Client: The target is a DUF1508 domain-containing protein from Amycolatopsis: MHSDDDRSKRAVRMPRFQLIVTDTDLVRWRLLGSNNVCLGMGADGYPGAGHCVAAIRHLCEHVEAARAEFRHDNGIDWRWLLHDGATPIAKSGHAYGRRIEAVRGHGRFLAAVGEAARGKDVEITRAKHRIGQRGLFVGH

The starting nanobody, numbered sequentially, is: EVQLVESGGGLVQTGDSLRLSCAASGSISDIYLVAWFRQAPGKQRELVARVIDGVSIRYADFAKVRFTISRDTAKQTVYLQMSSLRPEDTAVYYCAVISDGDRYWGQGTQVTVSS

Modelled complex:
Amino acid sequence: MHSDDDRSKRAVRMPRFQLIVTDTDLVRWRLLGSNNVCLGMGADGYPGAGHCVAAIRHLCEHVEAARAEFRHDNGIDWRWLLHDGATPIAKSGHAYGRRIEAVRGHGRFLAAVGEAARGKDVEITRAKHRIGQRGLFVGH
Amino acid sequence: EVQLVESGGGLVQTGDSLRLSCAASGSISDIYLVAWFRQAPGKQRELVARVIDGVSIRYADFAKVRFTISRDTAKQTVYLQMSSLRPEDTAVYYCAVISDGDRYWGQGTQVTVSS
Repeated sequence: MHSDDDRSKRAVRMPRFQLIVTDTDLVRWRLLGSNNVCLGMGADGYPGAGHCVAAIRHLCEHVEAARAEFRHDNGIDWRWLLHDGATPIAKSGHAYGRRIEAVRGHGRFLAAVGEAARGKDVEITRAKHRIGQRGLFVGH
Repeated sequence: EVQLVESGGGLVQTGDSLRLSCAASGSISDIYLVAWFRQAPGKQRELVARVIDGVSIRYADFAKVRFTISRDTAKQTVYLQMSSLRPEDTAVYYCAVISDGDRYWGQGTQVTVSS
């Protein structure tokens, strides 16, 4: 019998939240897609992992009605920011060259939150290493 | 540019079924998200069901078994089929879409479920 499937099933990675520790010892979250691309991140950092997990659960409860704002930074890059009332709760993981790309990025983020929270528990992992500010933005 | 009109609400009894409709008009060729929300008196508006890109479907826990969201693109209409209705389903039901980054809401339709 030939186990010849290089096309053998690779586990499709589920979208998942990842807790990361920054250079300033704050904990942030980012949402990683199935190809390990950062789809979005928390608007703020938190003093500890527990606060950050609570923020993820708050996001999952409110994201579907959250107001999206699409910003054009100095005429160069588009980004999205999500608000629950007056409170920013999430933002894009990277900049986009066109507004329509940011709009579609927001849609992918919503879908991925739904997938990460579809099971019995929200899918949350922890980064193995401390991640600096540039690492937050390079993880396409 | 998108206008939404809900219909199909009303007063029903516990255990009844009801189908809500949401007719969309305007620049609807670029709608990538359609959804139903509900709001009971004194409560926040909450998701019932939504569809992204026609393929990513999410239901609230209370709706997973009893409600079905669907879309008829030929009629430009979004539906919410509700079954086994309970008094706690009493709310104003809102249709919502996102078109070109902007979210649009309908005026809402009242559903009242009596004991």

Consultant: All structures and outcomes here are computed rather than measured, so real binding may differ.

Client: Does Y32W/G101S/R103K in the nanobody weaken or strengthen binding?

Consultant: It weakens predicted binding. In the parent sequence, Y32 in CDR1 rests against target V103 and hydrogen-bonds to its backbone. In CDR3, R103 bonds to the backbone of target E64, while G101 makes little contact. The mutant has no reliable placement, and no single mutation can be blamed.

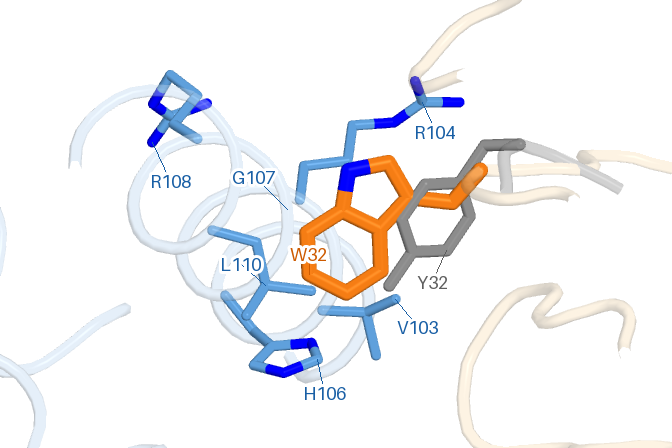
Y32W overlaid on the parent pose, with the old side chain gray, the new one orange and target residues, including V103 and H106, blue. Dashes in these pictures mark polar contacts in a single prediction; some don't hold up in repeat predictions, and the text doesn't count them.

Client: Is I52L tolerated without loss of affinity?

Consultant: No, predicted affinity drops. I52 in CDR2 lies against target L110 and A111, and leucine yields no convincing pose. Both are hydrophobic, so the position of the branch may matter.

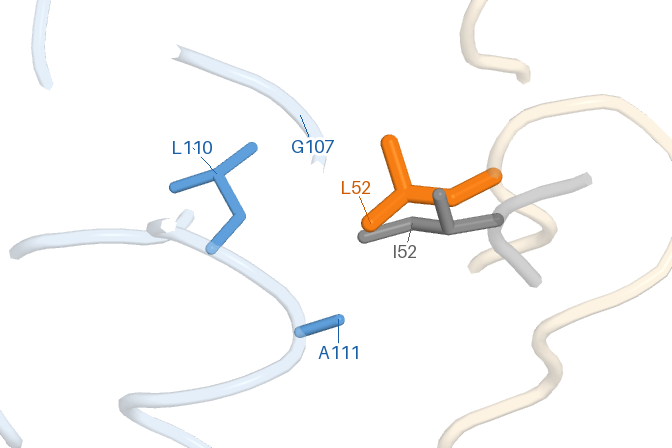
I52L beside target G107, L110 and A111.

Client: Is binding better after Y32R/I52Y/R103Y, or not?

Consultant: It's predicted to be worse, with no dependable pose. The mutant puts a charge by target V103 and a bulky ring by target L110, and removes the arginine that bonds to target E64. Any of these could be responsible.

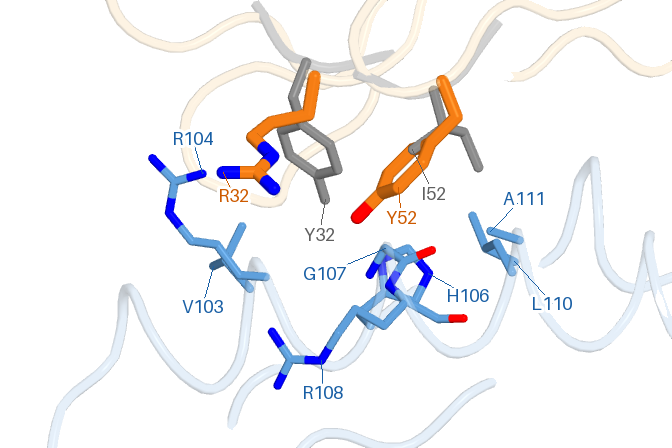
I52Y and Y32R overlaid on the parent pose near target V103, L110 and A111.

Client: What verdict would you give Y32R/L33F/R103Y?

Consultant: Unfavourable; modelled binding goes down. Binder L33 only grazes target L110, and without a trustworthy pose I can't say whether phenylalanine fits. The accompanying mutations again replace two hydrogen-bonding side chains, which could suffice to explain the drop.

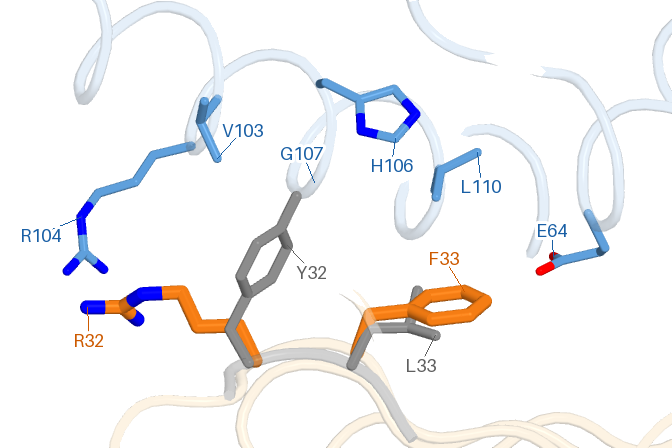
Y32R and L33F overlaid on the parent pose near target E64, V103 and L110.

Client: Is R50F better, worse, or the same as the parent sequence?

Consultant: Worse, by prediction. R50 in CDR2 forms a salt bridge with target E64 and hydrogen-bonds to the backbone of target L110. The mutant's placement is uncertain, but phenylalanine can do neither, and probably makes a poor neighbour for a carboxylate.

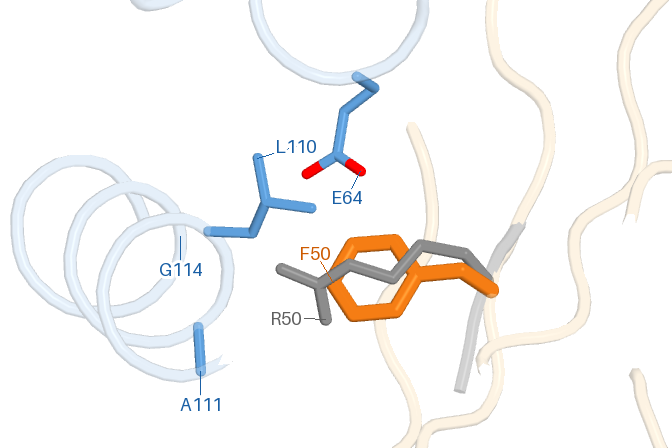
R50F overlaid on the parent pose near target E64 and L110.

Client: Does R50G/I52V weaken or strengthen binding?

Consultant: It's expected to weaken it, and no clear pose emerges. Glycine leaves no side chain to meet target E64, while valine offers less surface to target L110 and A111. Their effects can't be separated.

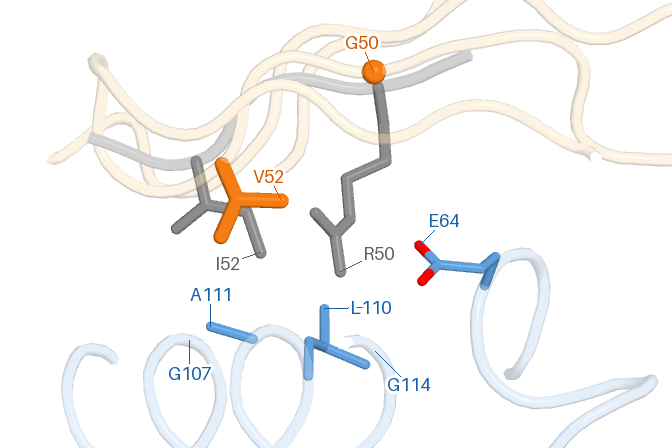
R50G/I52V overlaid on the parent pose near target E64, L110 and A111.

Client: Is I98Q/D100Q tolerated without loss of affinity?

Consultant: Yes, and predicted affinity even improves, so this becomes the parent sequence. In CDR3, D100 gives up a salt bridge and a backbone hydrogen bond to target R99, which Q100 merely brushes. Binder position 98 trades a faint contact with target H106 for faint ones with A66, R67 and A68.

The pose shifts: binder Y32 settles against target H106, and binder R103 gains a bond to the backbone of target A66 and contact with R67. Meanwhile, binder R50 loses its bond to target L110, and binder I52 leaves target A111. This mixed exchange doesn't clearly explain the gain.

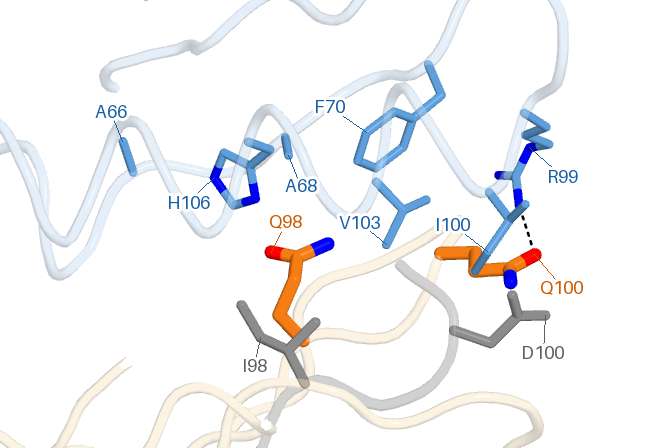
I98Q/D100Q with target A66, F70, R99 and H106.

Client: Is binding better after Y32W/S56E/G101W, or not?

Consultant: It's far worse in the prediction, with no credible pose. Binder Y32 now lies against target V103 and H106 and hydrogen-bonds to the histidine, whereas binder S56 and G101 make little or no contact. Losing the tyrosine is a plausible cause, though the added charge or CDR3 bulk could also hurt.

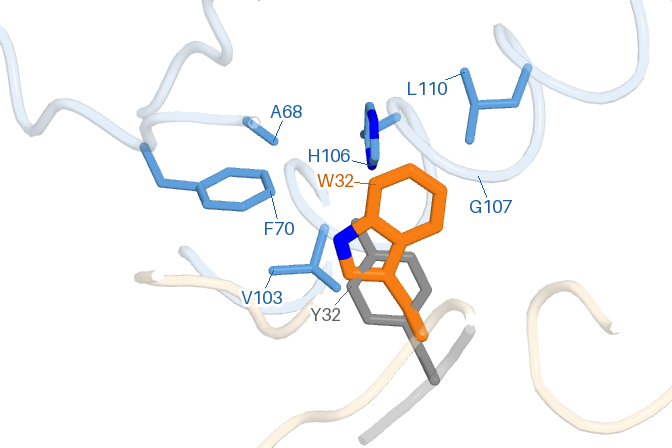
Y32W overlaid on the parent pose near target F70, V103 and H106.

Client: What's your verdict on V55W/Q100Y/G101Y?

Consultant: Favourable; computed binding goes up, and all three mutations carry forward. The old residues hardly reach the target. Now W55 in CDR2 leans on target R104 and Y100 covers target R99 and V103, though Y101 only skims R99 and binder I52 loses target L110. The larger rings probably bury more surface, but none can be credited alone.

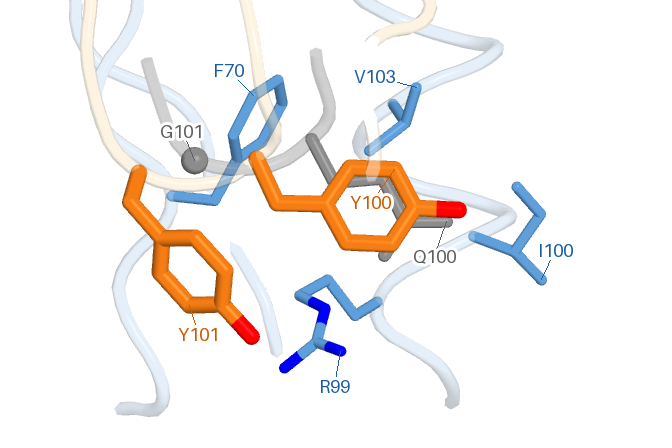
Q100Y and G101Y beside target R99, I100 and V103.

Client: Is Y32F/Y101F/R103H better, worse, or the same as this parent sequence?

Consultant: Far worse, as modelled, with no reliable placement. Phenylalanine lacks the Y32 hydroxyl that presumably bonds to target H106. Histidine may be too short to replace binder R103, which bonds to the target backbone at E64 and A66. Binder Y101 has little contact to lose, but its mutation isn't isolated.

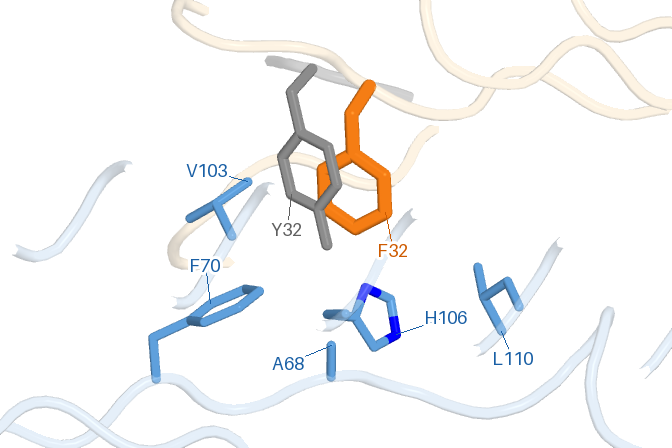
Y32F beside target F70, V103 and H106.

Client: Does R50S weaken or strengthen binding?

Consultant: It greatly strengthens predicted binding and joins the parent sequence. Serine replaces the salt bridge to target E64 with a hydrogen bond and close contact. The pose shifts, bringing binder I52 back against target L110 and A111, and binder Y32 against target G107. In exchange, Y32 leaves target F70, binder W55 leaves target R104, and binder Q98 loses a bond to the backbone of target A68.

My inference is that a small polar residue lets the surfaces fit better while still engaging E64. Neither phenylalanine nor glycine offers that hydroxyl, although those mutants come from a different parent sequence, and glycine comes paired with I52V.

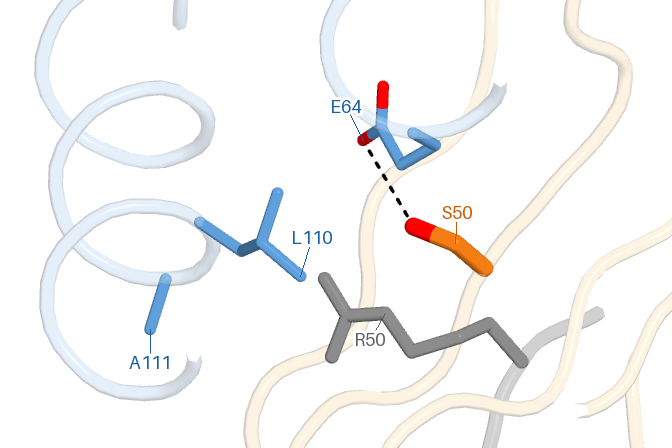
R50S with target E64, L110 and A111.

Client: Is Y32H/I57N tolerated without loss of affinity?

Consultant: No, expected affinity falls sharply, and the pose becomes uncertain. Histidine may not reproduce the fit of Y32 across target V103, H106 and G107. Binder I57 bonds to target R118 through its own backbone, which asparagine could in principle preserve, but either mutation could matter.

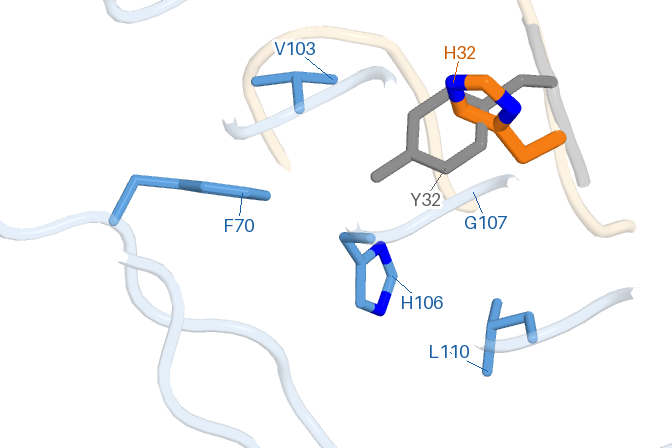
Y32H beside target V103, H106 and G107.

Client: Is binding better after Y32D, or not?

Consultant: It's predicted to be far worse, with no convincing pose. This mutant isolates the tyrosine. Aspartate is short and charged, so it probably loses both the ring's packing and the reach to target H106, while being costly to bury beside target V103.

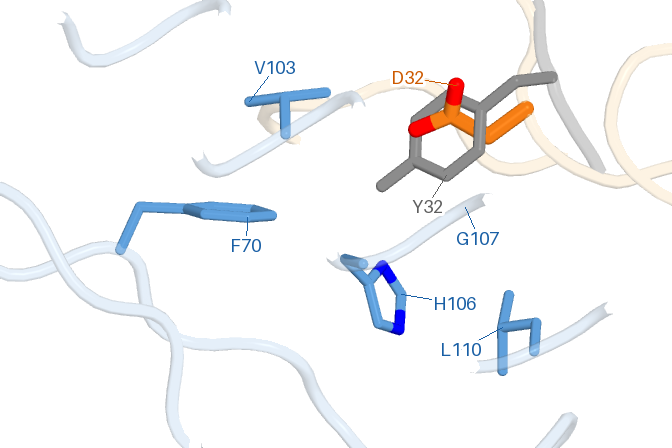
Y32D overlaid on the parent pose near target V103, H106 and G107.

Client: What verdict would you give Y32K/S56M/Y100K?

Consultant: Strongly unfavourable; modelled binding drops steeply, leaving no dependable pose. Besides Y32, the mutant loses binder Y100, which rests on target I100 and V103 and makes a backbone hydrogen bond to R99. Lysines likely suit those nonpolar contacts poorly, especially near target arginines. Binder S56 only grazes the target, and methionine's effect is unclear.

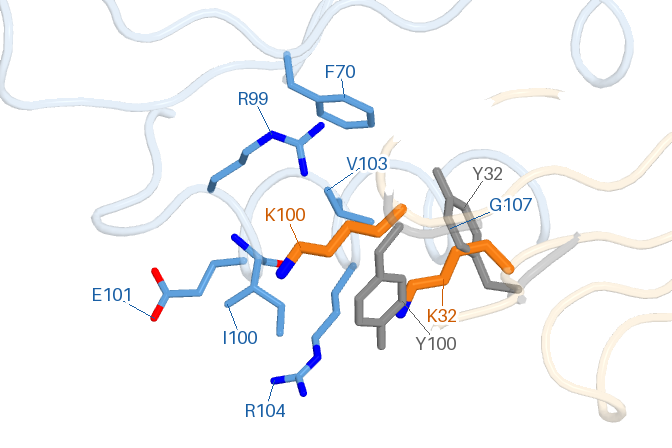
Y32K and Y100K overlaid on the parent pose near target R99, I100 and V103.

Client: Is I52D/R58N better, worse, or the same as the parent sequence?

Consultant: Far worse, by prediction, and it can't be placed reliably. Aspartate puts a charge where I52 meets target G107, L110 and A111. Binder R58 forms a salt bridge with target E64, bonds to the backbone of target C60 and lies against G114, a span that short, neutral asparagine is unlikely to cover.

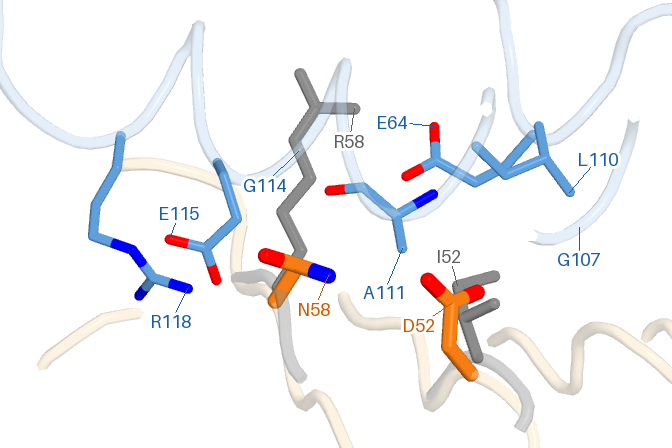
I52D/R58N overlaid on the parent pose near target E64, L110 and G114.

Client: Which design comes out best overall?

Consultant: The one carrying R50S/V55W/I98Q/D100Y/G101Y, which has a confidently modelled interface and is predicted to bind far better than the start: EVQLVESGGGLVQTGDSLRLSCAASGSISDIYLVAWFRQAPGKQRELVASVIDGWSIRYADFAKVRFTISRDTAKQTVYLQMSSLRPEDTAVYYCAVQSYYDRYWGQGTQVTVSS

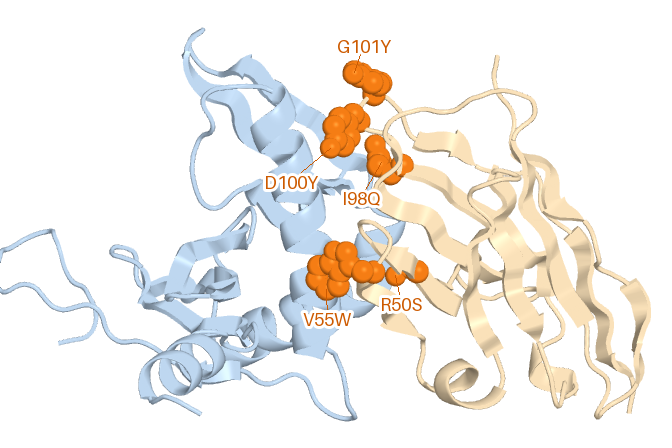
The final complex, with the target pale blue, the binder pale orange and side chains that differ from the start as orange spheres.

Client: So what does this target want from a binder?

Consultant: The predictions favour aromatic and nonpolar side chains along the target's helical surface from I100 to A111. Binder Y32 covers target V103, H106 and G107 and bonds to H106; binder Y100 covers target I100 and V103; and binder L33 and I52 meet target L110.

Around target E64, they favour polar partners on the binder: a small hydrogen-bonding serine at 50, R58 for the salt bridge and R103 for the backbone. Framework F37, L47 and W105 supply packing around target E64 and A65, and the backbone of binder I57 bonds to target R118.

They argue against replacing Y32, since every such mutant fares worse, though only aspartate is tested alone. They also discourage phenylalanine at 50 and even a conservative leucine at 52. Finally, avoid treating every salt bridge as essential: predicted binding improves in mutants that give up those of binder D100 and R50.